# Side-chain swaps in a nanobody against an Amycolatopsis DUF2795 protein

The target was a DUF2795 domain-containing protein from Amycolatopsis, possibly just one domain of the full protein.

Target sequence: MPAPDRSSLEQHLAETDYPCGRDELLRRAAAAGGGDAVLGTLGGLTEGDRYENFDAVWEAVSAKHIGGAP

The modelled site comprised target residues Arg22, Asp23, Leu26, Arg27, Ala30, Ala31, Ala32, Asp36, Leu39, Gly40 and Gly43 in helices, plus a loop of Gly33, Gly34 and Gly35. The binder was a 124-residue nanobody (VHH), numbered here sequentially rather than by an antibody scheme.

Starting nanobody: QVQLVESGGGLVQAGGSLRLSCAASGFTSSLKFMAWFRRAPGKEREFVAAIILAYGVTFYTDSVKGRFTISRDHAKNTVSLQMNSLRPEDTAVYYCAAMTGYPRFSDSESYDYWGQGTRVTVSA

Structure prediction before any mutation:
């Protein structure tokens, strides 16, 4: 699955109230019209984890893509 | 081709509860969103609630938050709308809708498939 670039992901999450978890990120991105790449990437985050800010989200997304294919 | 069938509508007193169900059949593997819309007499159809089928993430119009809950059954293509604390202004025909992509979930024009509607009447 292609990763969205940082700027695009950040724009889709611009109105997110942190801290939050995966489901709130998905909710905000879908409301912003995120599409398959953005929603698919966020959907891969661990459901129970909490993110303090966008940098934390980006590190988590980047770590999963660096980890390679499942 | 997908077919949607709603059930669960009826007459209820204000403060009461109803549970609507929508069963999807046919080629359902392509569905991404399912949603409920409603049309009150003399008004345009409005968004009520939606769910992302793959992730279970839910969305609500402001007037129903805290009272209505959309849910899905076991990643299958059946969704329910639990309606609590019903008010007379909730009176409408409720429609189930589904779409195969992730366009704007609150726009009725985004949805490819529609049920026939089920009537909900909330008496004072």
């Amino acid at each position: 699955m292609p990763a969205p670039d940082r700027s695009s992901l950040e724009q889709h999450l611009a109105e997110t109230d942190y801290p939050c978890g995966r489901d709130e990120l998905l909710r905000r991105a879908a409301a912003a019209g995120g599409g398959d790449a953005v929603l698919g990437t966020l959907g891969g985050l661990t459901e129970g984890d909490r993110y303090e800010n966008f940098d934390a989200v980006w590190e988590a997304v980047s770590a999963k893509h660096i980890g390679g294919a499942p | 081709q997908v077919q949607l069938v709603e059930s669960g509508g009826g007459l209820v007193q204000a403060g009461g509860s109803l549970r609507l169900s929508c069963a999807a059949s046919g080629f359902t593997s392509s569905l991404k969103f399912m949603a409920w819309f409603r049309r009150a007499p003399g008004k345009e159809r409005e968004f009520v609630a939606a769910i992302i089928l793959a992730y279970g993430v839910t969305f609500y119009t402001d007037s129903v938050k805290g009272r209505f809950t959309i849910s899905r059954d076991h990643a299958k293509n059946t969704v329910s709308l639990q309606m609590n604390s019903l008010r007379p202004e909730d009176t409408a025909v409720y429609y189930c809708a589904a779409m195969t992509g992730y366009p704007r979930f609150s726009d009725s024009e985004s949805y490819d498939y529609w049920g026939q509607g089920t009537r909900v009447t909330v008496s004072a």

All structures and binding effects below were computed, and nothing was measured. Each variant was made from the current lead, the best design up to that point, and compared with it. The first lead was the starting nanobody, which could not be placed reliably on the target.

## Tyr55Gln

Swapping binder Tyr55, in CDR2, for glutamine made predicted binding weaker. An aromatic ring gave way to a flexible polar amide, but neither design had a trustworthy pose, so no particular contact could be blamed.

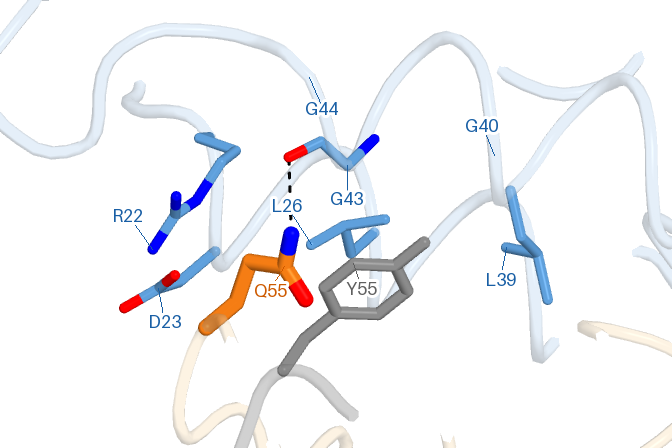
Tyr55Gln, with the old side chain in gray, the new one in orange and target residues, including Arg22, Leu26 and Gly43, in blue. In every panel, a dashed line is a polar contact in that particular model; some don't hold up in repeat predictions, and the text doesn't count them.

## Tyr55His/Val57Trp

The CDR2 double swap Tyr55His/Val57Trp underperformed the starting design in silico. It put a smaller, more polar ring at position 55 and a much bulkier side chain at 57. The binding geometry remained uncertain, and the two effects could not be separated.

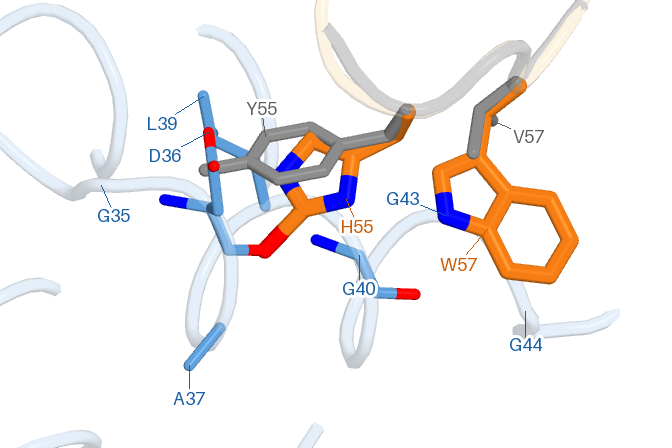
Tyr55His/Val57Trp near target Asp36, Leu39 and Gly43, with the old binder overlaid on the variant's pose.

## Tyr55Asn

With Tyr55Asn, computed binding went down. Asparagine, like glutamine, offers hydrogen-bonding groups but little hydrophobic surface. That hinted that the tyrosine ring was useful, although there was still no dependable pose to show how.

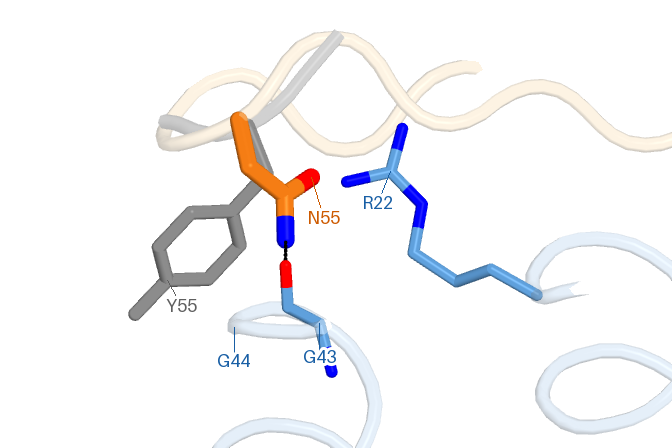
Tyr55Asn beside target Arg22, Gly43 and Gly44, with the old binder superimposed on the variant's pose.

## Tyr55Ser/Phe105Val

Combining Tyr55Ser in CDR2 with Phe105Val in CDR3 was predicted to diminish binding. Both swaps replaced an aromatic ring with something smaller, leaving less surface to bury. Either could have been responsible, and the complex was too uncertain to tell. The starting design remained the current lead.

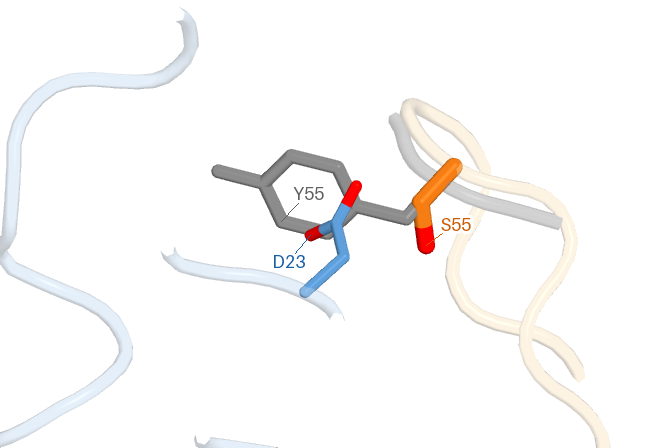
Tyr55Ser and target Asp23, with the old binder overlaid on the variant's pose.

## Pro103Gly

Pro103Gly, in CDR3, made predicted binding stronger and became the current lead. The nanobody now had a credible pose, yet Gly103 itself made no consistent contact with the target.

The benefit was therefore probably indirect. Proline restricts the backbone, whereas glycine allows angles that other residues rarely adopt, so the swap may have let CDR3 present its neighboring side chains to the target.

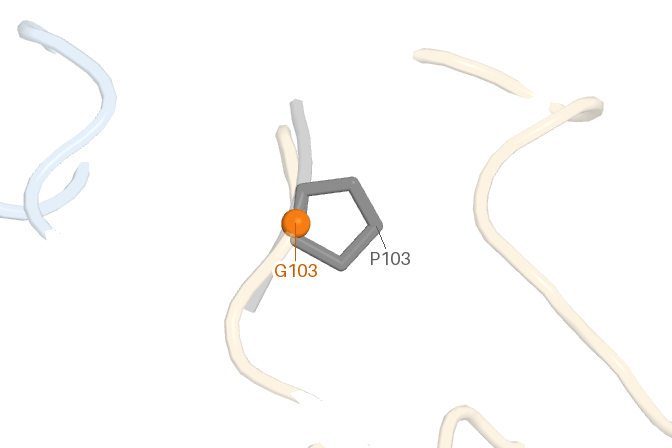
Pro103Gly, with no target residue near enough to draw.

## Phe105Met

The CDR3 swap Phe105Met underperformed the new lead in silico. Binder Phe105 had rested against target Ala30 and Ala31, and with methionine the pose became unreliable. Alanines leave a shallow hydrophobic patch on a helix, which a rigid, flat ring may cover better than a flexible chain does.

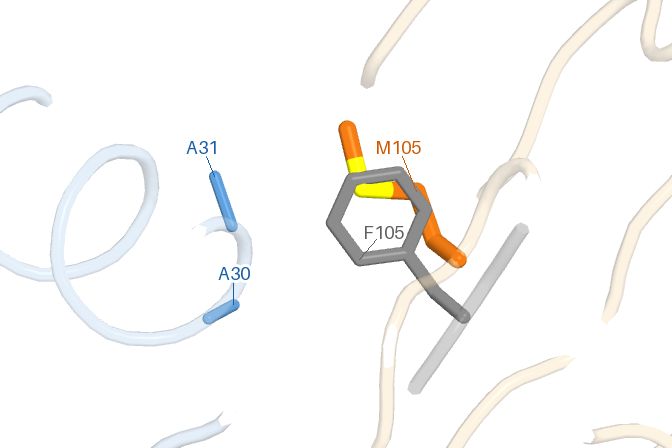
Phe105Met next to target Ala30 and Ala31.

## Phe33Tyr/Gly101Glu

Together, Phe33Tyr in CDR1 and Gly101Glu in CDR3 were predicted to boost binding, and both were carried forward. Binder Phe33 had only grazed target Ala30, while Tyr33 brushed both Ala30 and Leu39. Binder Gly101 had lacked a persistent contact, while Glu101 just reached target Asp36.

These marginal contacts did not explain the gain well, especially as glutamate and aspartate are both normally negative. Neither swap was tested alone, so the credit belonged to the pair.

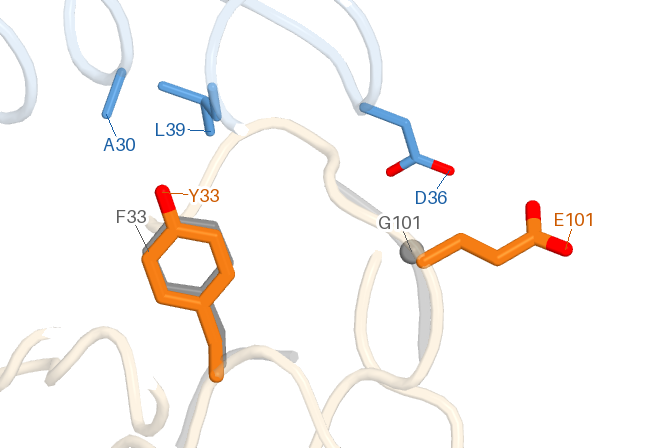
Phe33Tyr/Gly101Glu with target Ala30, Asp36 and Leu39.

## Val57Trp/Arg104Trp

Computed binding fell sharply with Val57Trp in CDR2 and Arg104Trp in CDR3. In the current lead, binder Val57 nestled among target Asp23, Leu26 and Arg27, and binder Arg104 lay against target Gly33. The variant had no convincing placement.

Tryptophan may have been too large for the space valine occupied, or a poor substitute for arginine at the target's glycine loop, or both.

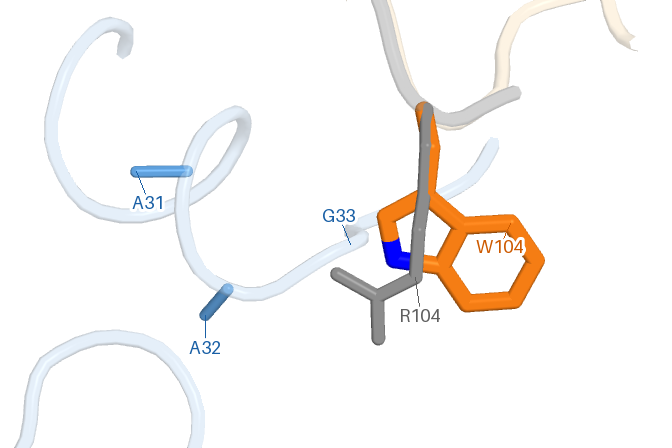
Arg104Trp near target Ala31, Ala32 and Gly33, with the variant overlaid on the earlier design's pose.

## Phe59Tyr

Predicted binding was far weaker after Phe59Tyr in CDR2. Binder Phe59 had sat against target Arg27 and Ala30, and adding just a hydroxyl left the pose in doubt. Possibly there was no room at the ring's tip, or the hydroxyl would have been buried without a hydrogen-bond partner. A swap that looks conservative in sequence can be drastic at an interface.

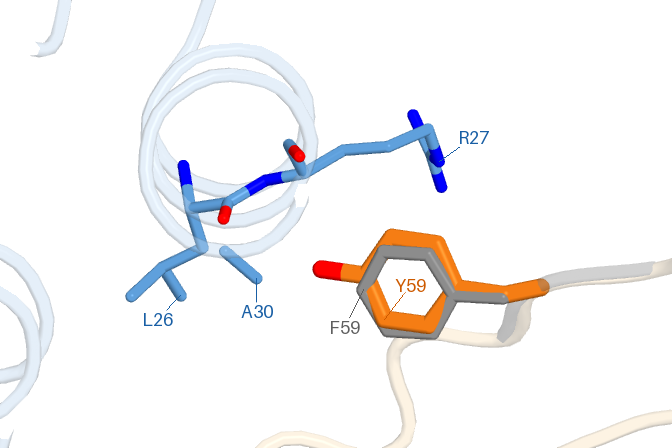
Phe59Tyr with target Leu26, Arg27 and Ala30, shown with the variant superimposed on the earlier pose.

## Tyr102Leu

Tyr102Leu, in CDR3, underperformed the current lead by a wide margin in silico. Binder Tyr102 had lain across target Gly35, Asp36 and Leu39, with a backbone hydrogen bond to Asp36. With leucine, the nanobody could no longer be positioned with confidence.

Leucine has the same backbone groups, so the likelier cause was losing the broad ring, whose packing may also have held the backbone in place for that bond.

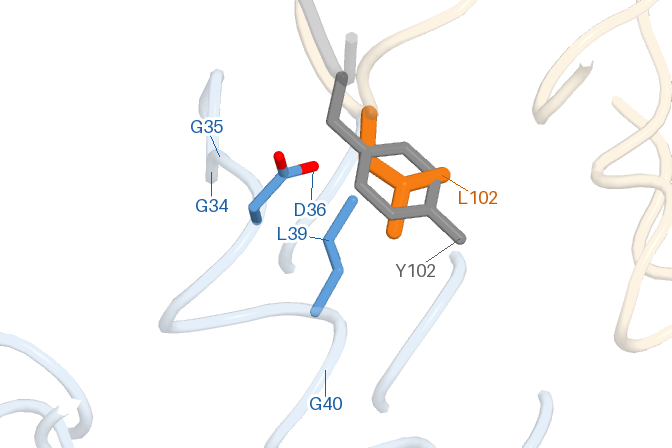
Tyr102Leu among target Gly34, Gly35, Asp36, Leu39 and Gly40.

## Thr58Glu

Thr58Glu, in CDR2, left predicted binding about the same and was not kept. Binder Thr58 had made only glancing contact with target Arg27, whereas Glu58 formed a backbone hydrogen bond to it. Glutamate near arginine might suggest a salt bridge, but none appeared, and the backbone bond brought no evident net benefit.

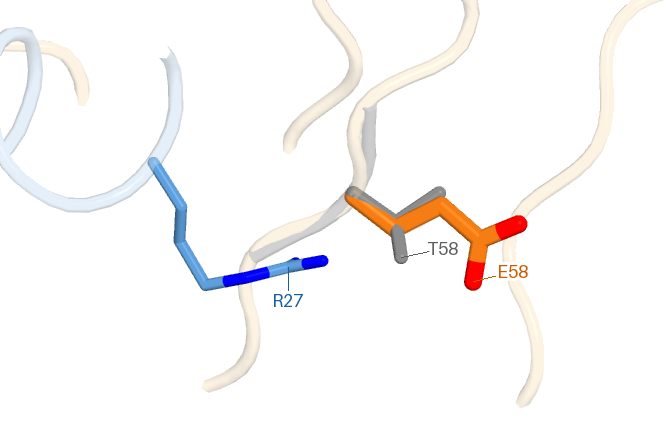
Thr58Glu beside target Arg27.

## Tyr55Leu

The Tyr55Leu swap was predicted to diminish binding greatly. In the current lead, binder Tyr55 leaned on target Leu26 and Gly43, but the leucine variant had no well-defined pose. Hydrophobicity alone was apparently insufficient here. Glycine leaves a helix's backbone exposed, and a flat ring may reach and cover that surface better than a shorter, branched chain.

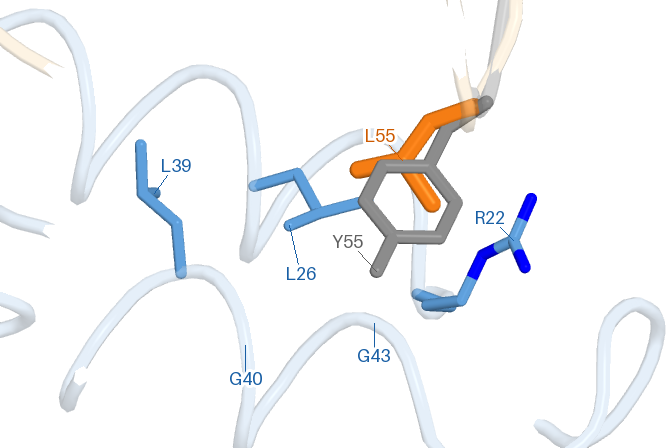
Tyr55Leu near target Arg22, Leu26 and Gly43, with the variant overlaid on the earlier pose.

## Arg104Leu

Arg104Leu sent computed binding steeply down. Binder Arg104 had pressed against target Gly33, and without it the pose was again uncertain. This single swap showed that position 104 mattered in its own right. Arginine's length, charge or flat guanidinium group may have suited the loop, although the contact did not reveal which.

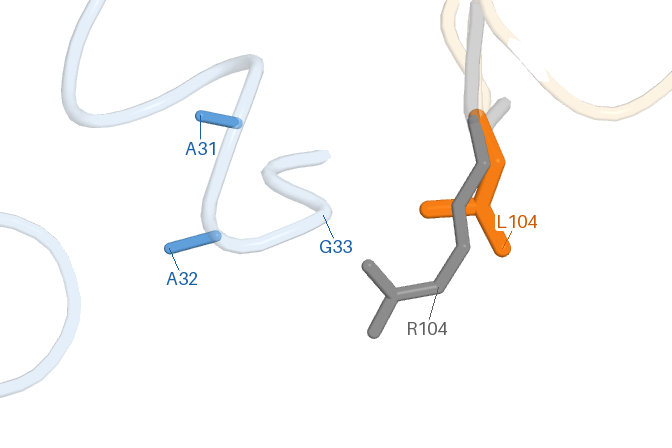
Arg104Leu with target Ala31, Ala32 and Gly33, shown with the variant superimposed on the earlier pose.

## Tyr55Trp

The Tyr55Trp variant outperformed the current lead in silico and replaced it. Binder Trp55 kept tyrosine's packing against target Leu26 and Gly43, extended it to Arg22, and made a hydrogen bond to the backbone of Gly43.

The indole ring offers a larger flat face and an NH that can donate to a backbone carbonyl. A preference for a large aromatic would also fit the poorer predictions for glutamine, asparagine and leucine, and for the double swaps containing histidine or serine.

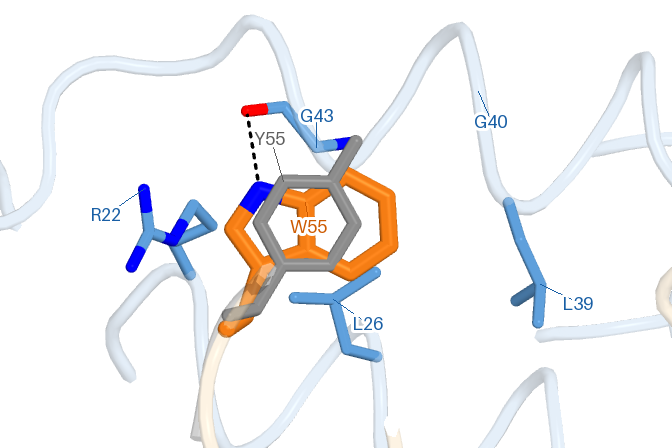
Tyr55Trp among target Arg22, Leu26, Leu39, Gly40 and Gly43.

## Ser108Glu

Computed binding was essentially unchanged by Ser108Glu in CDR3, so the swap was not carried forward. Neither serine nor glutamate kept up any contact with the target, which probably explained why the added charge mattered so little.

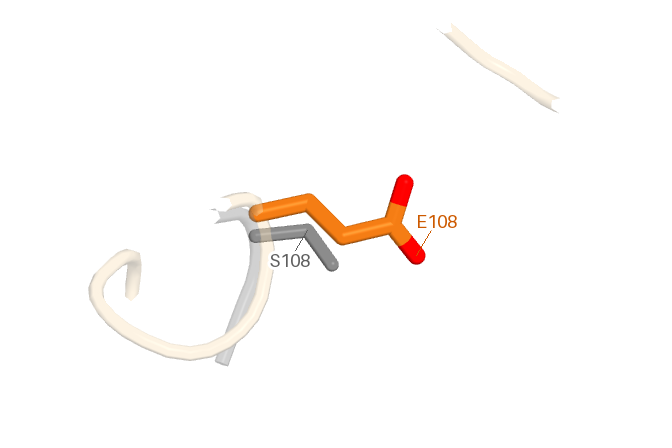
Ser108Glu, with no target residue within drawing distance.

## Arg104Ala

With Arg104Ala, predicted binding was much weaker. Binder Arg104 had contacted target Gly33, whereas Ala104 met target Met1 in a different pose. As with leucine, the loss suggested that arginine helped hold CDR3 at the glycine loop. The new contact reflected a repositioned nanobody and did not make up for it.

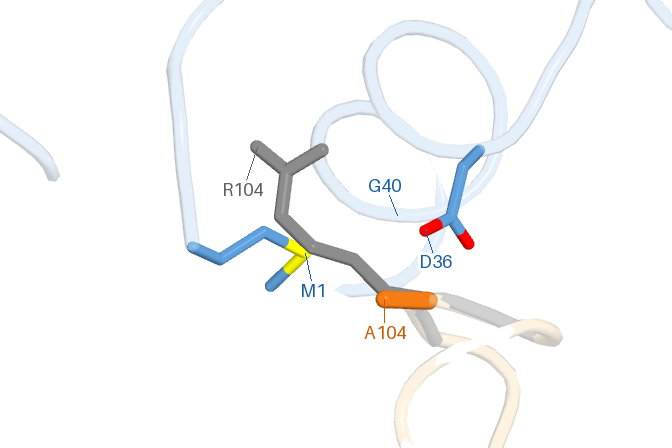
Arg104Ala with target Met1, Asp36 and Gly40, and the old binder overlaid on the variant's pose.

## The final design: Phe33Tyr/Tyr55Trp/Gly101Glu/Pro103Gly

The best design overall was the Tyr55Trp variant, which also carried Pro103Gly and Phe33Tyr/Gly101Glu. Its predicted binding was far stronger than the starting nanobody's, though the modelled interface was only moderately confident.

Final sequence: QVQLVESGGGLVQAGGSLRLSCAASGFTSSLKYMAWFRRAPGKEREFVAAIILAWGVTFYTDSVKGRFTISRDHAKNTVSLQMNSLRPEDTAVYYCAAMTEYGRFSDSESYDYWGQGTRVTVSA

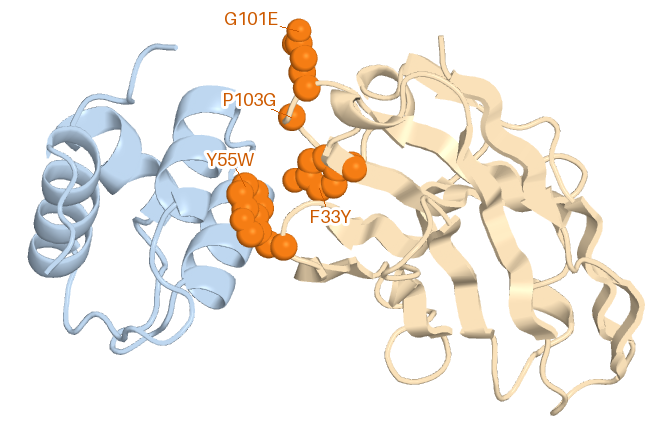
The whole final complex, with the target in pale blue, the binder in pale orange and the side chains that differ from the start as orange spheres.

The predictions favored a binder that covered this alanine- and glycine-rich site with aromatic rings. In CDR2, that meant tryptophan at 55 against target Arg22, Leu26 and Gly43, a compact valine at 57 among target Asp23, Leu26 and Arg27, and phenylalanine at 59 against target Arg27 and Ala30. In CDR3, it meant tyrosine at 102 across target Gly35, Asp36 and Leu39, arginine at 104 by target Gly33, and phenylalanine at 105 over target Ala30 and Ala31. Binder Gly103 and the Tyr33/Glu101 pair also helped, despite little or no direct contact.

The predictions argued against smaller or non-aromatic side chains at binder positions 55, 102 and 105, a ring hydroxyl at 59, proline at 103, and giving up arginine at 104. Tryptophan at 57 also looked unfavorable, though it was only tried alongside other swaps, while glutamate at 58 or 108 offered no predicted gain.